Researcher: The target is N-alpha-acetyltransferase 20: MTTIRQFTCDDLFLFNNVNLDPLTETYGLSFYLQYLAHWPEYFQVAESPNGDIMGYIMGKAEGLQGNWHGHVTALTVAPEYRKLGVAATLMSGLEHISEKKQAYFVDLFVRVSNKVAVDMYKRLGYSVYRRVLEYYFGDPDEDAFDMRKALSRDVEKKSVIPLAHPVRPEDVD

The starting binder is a nanobody, numbered sequentially along its chain: QVQLVESGGALVQPGGSLRLSCAASGFTIFGKQARWYRQAPGKEREWVAGMEEDPDGTSYEDSVKGRFTISRDDARNTVYLQMNSLKPEDTAVYYCNVFDRGSYWGQGTQVTVSS

A model of the two together, with the target as the first chain:
């Protein structure tokens, strides 16, 4: 039986097997510690009965007024634990916390080339709000999809009406 | 009130160094992308350097690679651009940009590289 629990500092020494997947974004240690300090309720781990880390989610709540929202910064499931509903469970937990905080929507960025992740987010009720040009740095740079899911506070679902054209980060309002 | 303020621009001789600062107030830079742009007189604004929400994710325009370093100090809510081995062609107004959902711009700081 999979256990969902809050991520702790000790998990930083244990989660490398989850982060070895080449499709997984990894971050510097201080980045993880800042999320743990500021949004610990959004930082959850899925644990197997044997105590193995199966996956984790890292996120935050931010924004002003109508842009108050939950954000998925990272969602990772180890390859050996995929197709067991772990990602859906972790995402549902973040959405629930965001609902309790009266957020209007949850959003995330995902590489446009990551079709597996894009398709997964669509099955979880997310839609492409906009394409952000050269959001991910690399050689070459890569575009992101900004994907959103409206929460119950967004009665008219205004937060998920897609933009007609791609945008550059420096040109957005 | 949301604001970005650049500072540290100066007149410097070729081969010199400068450190530009971009201090944010009214919002946090943590978890947001930061970018530096520059605009020489009569030219279009051009991208110089960028940093993803994780500071380890950085990228540079080819002509500044190895000479410029973007960094951030989240505790001071400030983005930096360390500029070494400055050349006359680096002369421009330098602008800081922070992106999350929208884009925040500073007013710019003048860098002049001349003997």
């Amino acid at each position: 039986m999979t256990t969902i629990r809050q991520f702790t500092c000790d998990d930083l020494f244990l989660f490398n097997n989850v982060n070895l997947d080449p499709l997984t974004e990894t971050y510097g240690l201080s980045f993880y510690l800042q999320y743990l300090a500021h949004w610990p309720e959004y930082f959850q781990v899925a644990e197997s009965p044997n105590g193995d880390i199966m996956g984790y989610i890292m996120g935050k709540a931010e924004g002003l007024q109508g842009n108050w929202h939950g954000h998925v910064t990272a969602l990772t499931v180890a390859p050996e634990y995929r197709k067991l509903g772990v990602a859906a469970t972790l995402m549902s937990g973040l959405e629930h916390i965001s609902e309790k905080k009266q957020a209007y929507f949850v959003d995330l960025f995902v590489r446009v080339s990551n079709k597996v992740a894009v398709d997964m987010y669509k099955r979880l009720g997310y839609s492409v709000y906009r394409r952000v040009l050269e959001y991910y740095f690399g050689d070459p740079d890569e575009d992101a999809f900004d994907m959103r899911k409206a929460l119950s506070r967004d009665v008219e679902k205004k937060s998920v009406i897609p933009l007609a054209h791609p945008v550059r980060p420096e040109d957005v309002d | 009130q949301v604001q970005l303020v650049e500072s540290g621009g100066a007149l410097v001789q070729p081969g010199g160094s400068l450190r530009l600062s971009c201090a944010a107030s009214g919002f946090t830079i943590f978890g947001k992308q930061a970018r530096w742009y520059r605009q020489a007189p009569g030219k279009e604004r051009e991208w110089v350097a960028g940093m993803e929400e994780d500071p380890d994710g950085t990228s540079y325009e080819d002509s500044v690679k190895g000479r410029f370093t973007i960094s951030r100090d989240d505790a001071r809510n400030t983005v930096y651009l360390q500029m070494n081995s400055l050349k006359p062609e680096d002369t421009a107004v330098y602008y800081c940009n922070v992106f999350d959902r929208g884009s925040y711009w500073g007013q710019g700081t003048q860098v002049t590289v001349s003997s």

Where do they meet?

Modeller: CDR1 lies against a target helix carrying F31, Q34 and Y35, and near the strand residues K60 and E62. CDR2 reaches the target loops around Y27 and F137. CDR3 meets the target's H69, F105 and R130 and, along with framework residues, its P169 to V172 stretch. All structures and binding effects here are computed, not measured, and may be mistaken.

Researcher: What does Q33N/R101T do, in CDR1 and CDR3?

Modeller: Predicted binding is stronger, making this candidate the current lead. R101 sits near the target's R148, positive against positive. Threonine removes that pairing, keeps the packing on target H69 and F105 and the backbone bond to R130, and adds hydrogen bonds to H69 and D107. N33 hydrogen-bonds to target Y135 itself, where glutamine bonded to its backbone. Either mutation could be responsible.

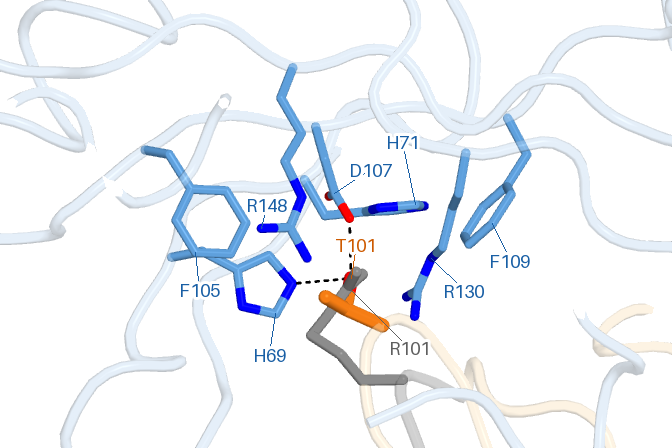
R101T near target H69, F105, D107 and R148, with the old side chain gray, the new one orange and target residues blue. Each close-up shows one of several predicted models, with close polar atoms joined by dashes; only those that persist from model to model count as bonds in the text.

Researcher: And S59T, in CDR2?

Modeller: Predicted binding is much weaker. Both residues pack on target F137, so the contacts don't explain the cost of the extra methyl group.

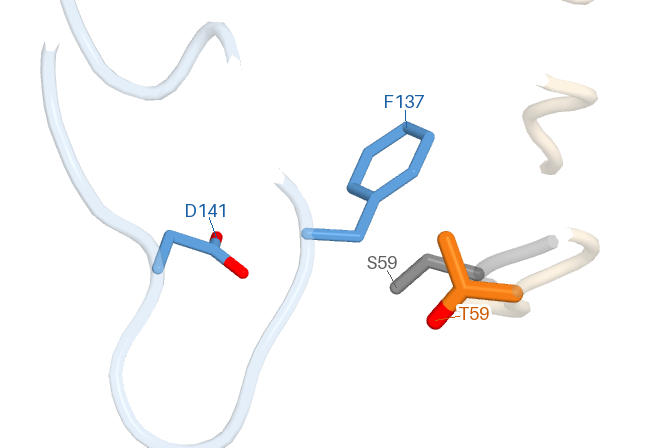
S59T beside target F137 and D141.

Researcher: What about D54N, in the same loop?

Modeller: Predicted binding is essentially unchanged, and the current lead stays. Either side chain rests on target Y27, which suggests the negative charge matters little here.

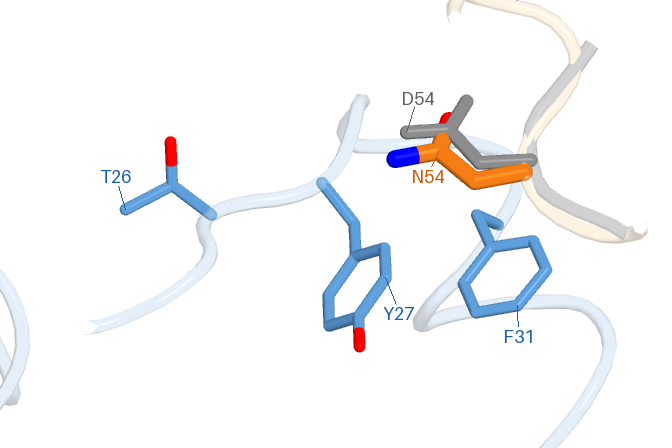
D54N beside target T26, Y27 and F31.

Researcher: How does R35S/G102P fare, in CDR1 and CDR3?

Modeller: It gives much weaker predicted binding. R35 hydrogen-bonds to the backbone of target E134 and packs on F137 and P169, whereas the short serine only grazes F137. Proline gains packing on target D173, but binder T101 loses its bond to target H69. Losing arginine's reach is a plausible cause, though proline's rigidity may contribute.

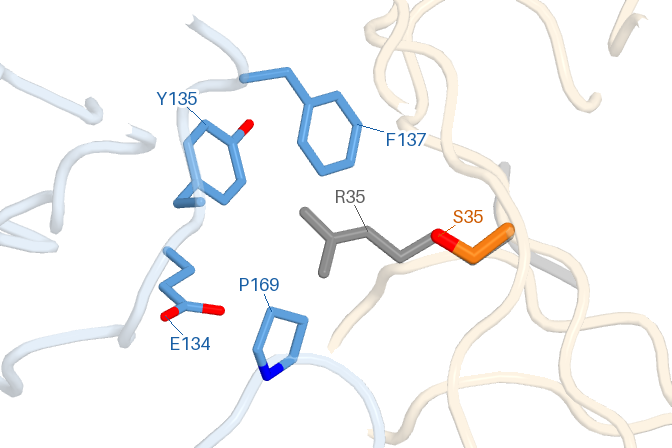
R35S near target E134, Y135, F137 and P169.

Researcher: What happens with D100T, in CDR3?

Modeller: Predicted binding gets stronger, and the mutation joins the current lead. Aspartate forms a salt bridge with target K60 but also lies near the negative E62. Neutral threonine gives up the bridge and hydrogen-bonds to E62 instead. Turning a repulsion into a bond apparently outweighs the loss.

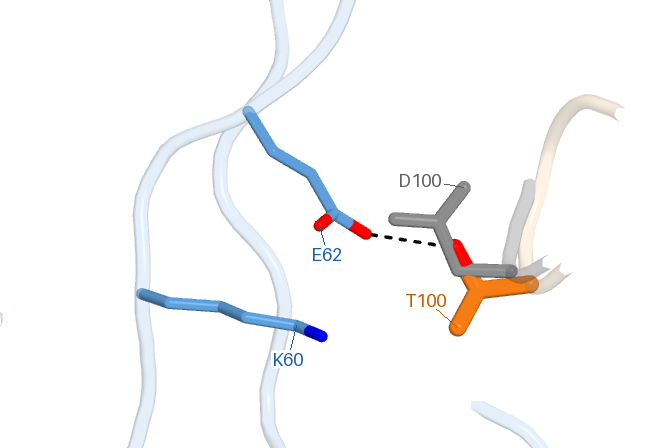
D100T beside target K60 and E62.

Researcher: And F30L, in CDR1?

Modeller: This candidate has stronger predicted binding and becomes the current lead. Leucine packs against the same target residues as phenylalanine, namely F31, Q34, Y35, H38 and W39, and its backbone gains a hydrogen bond to K60. The smaller hydrophobic side chain may let the loop settle better into this aromatic patch, even though binder D74 loses contact with target Q34.

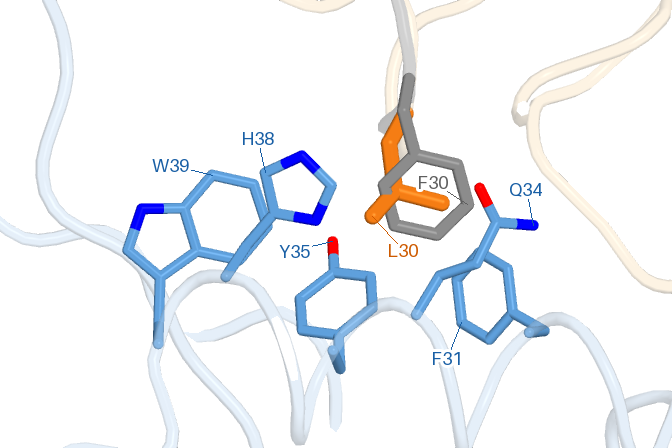
F30L among target F31, Q34, Y35, H38 and W39.

Researcher: What does T58I do, in CDR2?

Modeller: It leaves predicted binding about level, so it isn't kept. Both side chains only brush target F137, giving the added hydrophobicity little to act on.

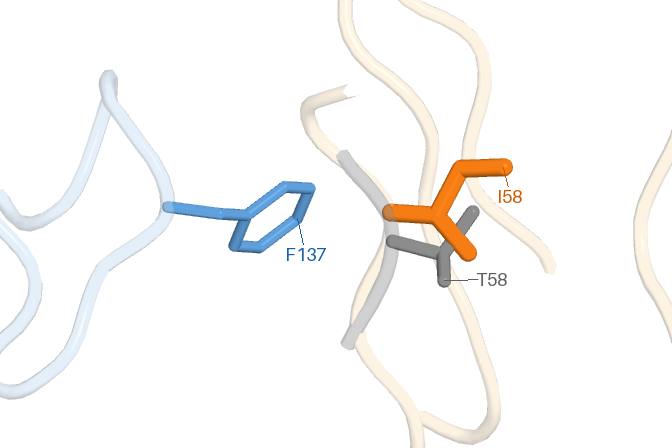
T58I near target F137.

Researcher: What about T100S/T101S, in CDR3?

Modeller: Predicted binding is weaker. S100 still bonds to target E62, and S101 to H69 and R130. However, position 101 loses its bond to target D107 and its packing on H69, F105 and D107. Threonine's methyl group probably fills space and orients the hydroxyl, although the two mutations aren't separated here.

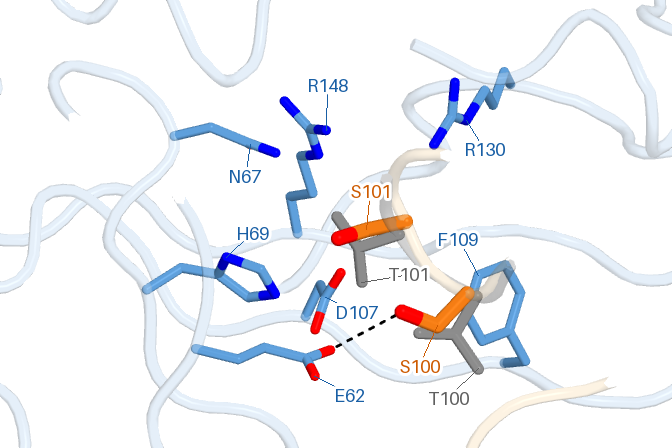
T100S/T101S near target E62, H69, D107 and R130.

Researcher: And T100P/S103E, also in CDR3?

Modeller: Much weaker binding is predicted. Proline has no hydroxyl for target E62 and packs on V172 and D173 instead. Position 103 leaves target V172 and puts a negative charge beside D171. The loop gains backbone bonds to V172, but binder L30 loses part of its hold on the target helix. The lost bond, the repulsion and the rearrangement could all contribute.

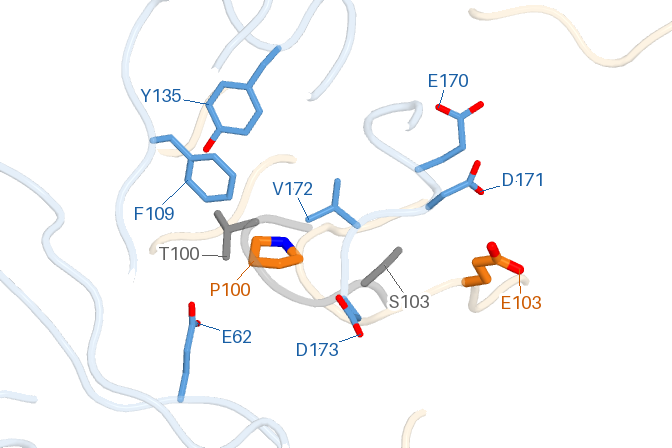
T100P/S103E near target E62, D171, V172 and D173.

Researcher: How does T101W fare?

Modeller: Predicted binding comes out weaker. Tryptophan lies along target E62, G63, L64, N67 and H69, giving up threonine's hydrogen bonds to H69, D107 and R130. The large ring seems unable to use the spot that threonine occupies.

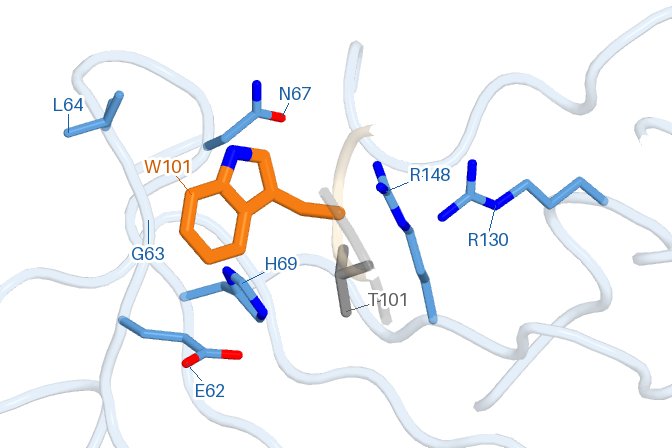
T101W near target E62, G63, L64, N67 and H69.

Researcher: What about E52S/G57T, in CDR2?

Modeller: The pair weakens predicted binding. E52 packs on target F137 and hydrogen-bonds to its backbone, while serine hardly reaches it. T57 adds packing on F137, which apparently doesn't compensate, though neither mutation is seen alone.

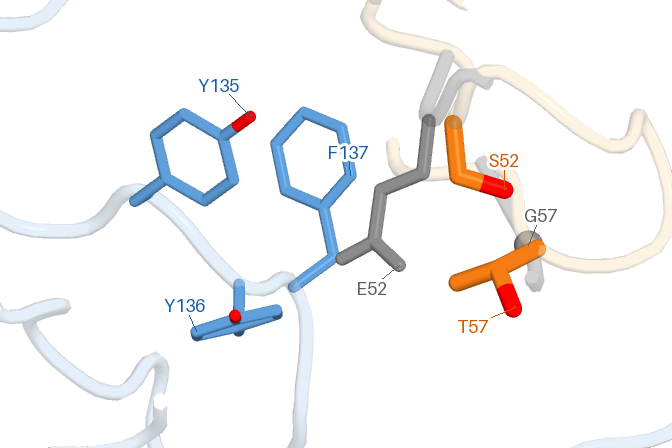
E52S/G57T near target Y135, Y136 and F137.

Researcher: And G50A, in the same loop?

Modeller: Predicted binding is far weaker. Alanine packs on target F137, which glycine only skims, but binder E52 loses its bond to that residue's backbone and L30 loses its bond to target K60. Even one methyl group may crowd F137 and shift the binder.

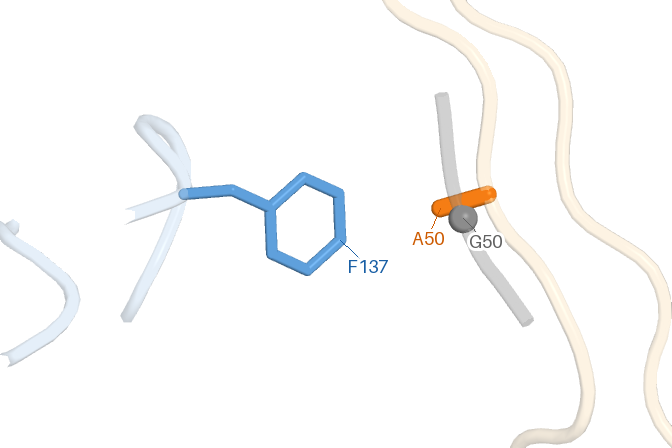
G50A beside target F137.

Researcher: What does G57F do, also in CDR2?

Modeller: There is no real change in predicted binding, and the current lead stands. Like glycine, phenylalanine makes only glancing contact with target F137, so the ring seems to lie outside the interface.

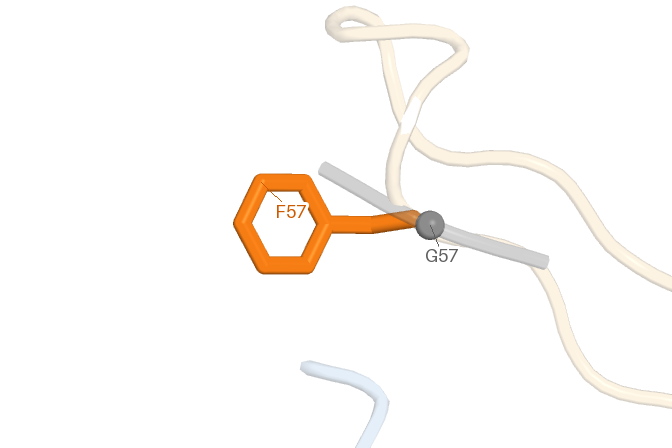
G57F, with no target residue close enough to be drawn.

Researcher: How about K32N, in CDR1?

Modeller: Predicted binding becomes weaker. Lysine forms a salt bridge with target E62, despite being near the positive K60. The shorter, neutral asparagine scarcely reaches either. Here the bridge appears to be worth more than the repulsion costs.

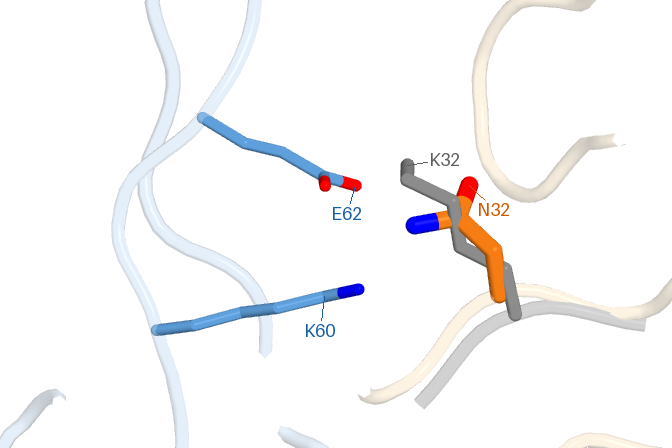
K32N near target K60 and E62.

Researcher: And its neighbour, G31L?

Modeller: That makes predicted binding much weaker. Glycine's backbone hydrogen-bonds to target K60, whereas leucine finds no lasting contact. Binder L30 also comes away from target F31, Y35 and H38. The loop probably needs glycine's small size or backbone freedom to sit this close.

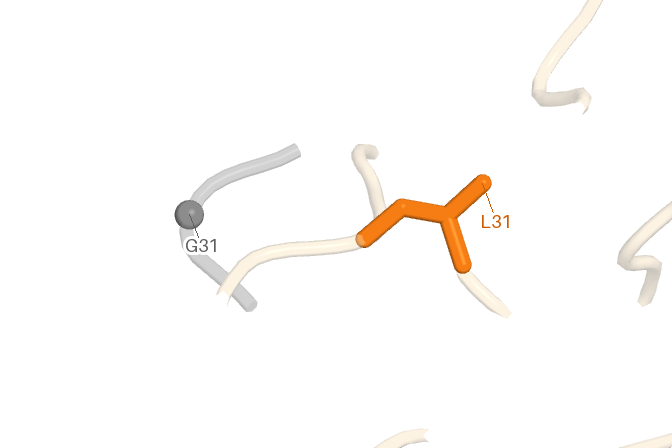
G31L, with the old binder laid onto the new pose and no target residue close enough to be drawn.

Researcher: What happens with T101N, in CDR3?

Modeller: Predicted binding is much weaker. Asparagine keeps the bonds to target D107 and R130, but trades the bond to H69 for one to N67 and stops packing on F105 and D107. Taken with the other variants here, this suggests that threonine's compact, branched shape matters alongside its polarity, though the contacts don't account for so large a drop.

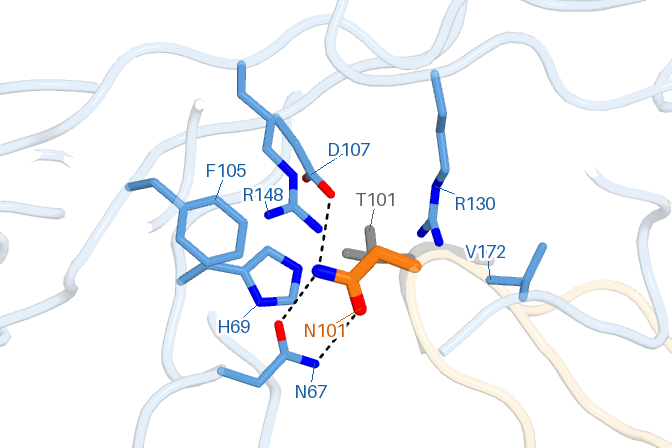
T101N near target N67, H69, F105, D107 and R130.

Researcher: And E53L/T100I, in CDR2 and CDR3?

Modeller: The prediction is for much weaker binding. L53 packs on target Y27 and F31, which glutamate only brushes. Isoleucine is branched like threonine but lacks its hydroxyl, so the bond to target E62 goes. Binder N33 also loses its bond to target Y135. The missing hydroxyl may matter, but the blame can't be assigned to one mutation.

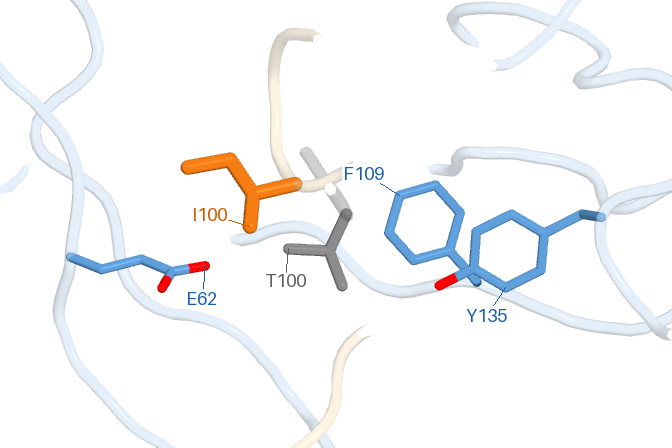
T100I near target E62, F109 and Y135.

Researcher: What about R35L, in CDR1?

Modeller: Predicted binding is far weaker. No reliable pose emerges, so leucine's contacts can't be described. It cannot make arginine's side-chain bond to the backbone of target E134, and together with the earlier serine candidate, this suggests the position needs arginine's length and polar tip.

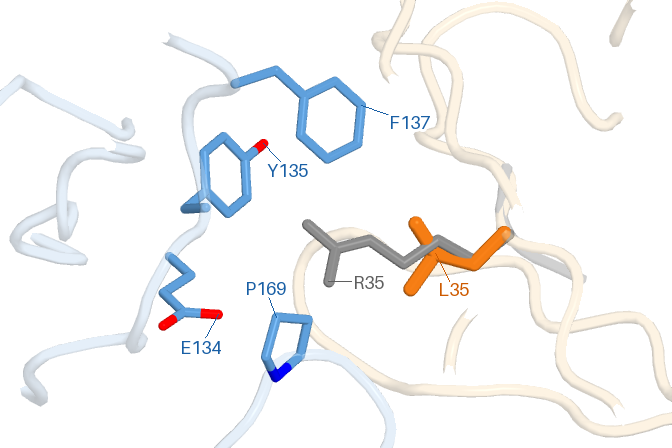
R35L near target E134, Y135, F137 and P169.

Researcher: Which design is best overall?

Modeller: The one carrying F30L/Q33N/D100T/R101T. Its predicted binding is much stronger than the starting nanobody's, and its interface is modelled with confidence. Its sequence is: QVQLVESGGALVQPGGSLRLSCAASGFTILGKNARWYRQAPGKEREWVAGMEEDPDGTSYEDSVKGRFTISRDDARNTVYLQMNSLKPEDTAVYYCNVFTTGSYWGQGTQVTVSS

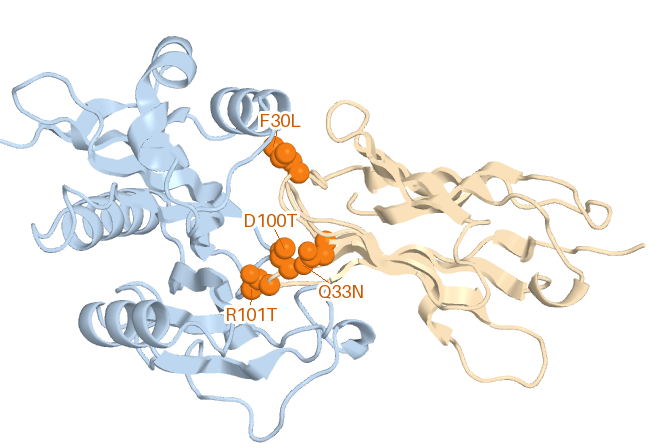
The whole final complex, with the target pale blue, the binder pale orange and the side chains that differ from the start as orange spheres.

Researcher: So what does this target want from a binder?

Modeller: In CDR1, the predictions favor leucine at 30 against the target's aromatic helix patch, glycine at 31 close to target K60, and lysine at 32 for target E62. They favor keeping arginine at 35 to span target E134, F137 and P169. N33 bonds to target Y135, but its own benefit is unresolved.

In CDR3, they favor small, neutral side chains with a hydroxyl: threonine at 100 for target E62, and threonine at 101 to bond and pack among target H69, F105 and D107. Binder F99, Y37 and W105 also rest on the target's P169 to V172 stretch, though no candidate varies them.

Around target F137, the predictions favor keeping G50, E52 and S59, while the mutations at 54, 57 and 58, taken singly, change little. They argue against extra bulk at 31, 50, 59 or 101, against shortening the side chains at 32 or 35, and against an acid at 100 or, less certainly, at 103, where the target has acids of its own.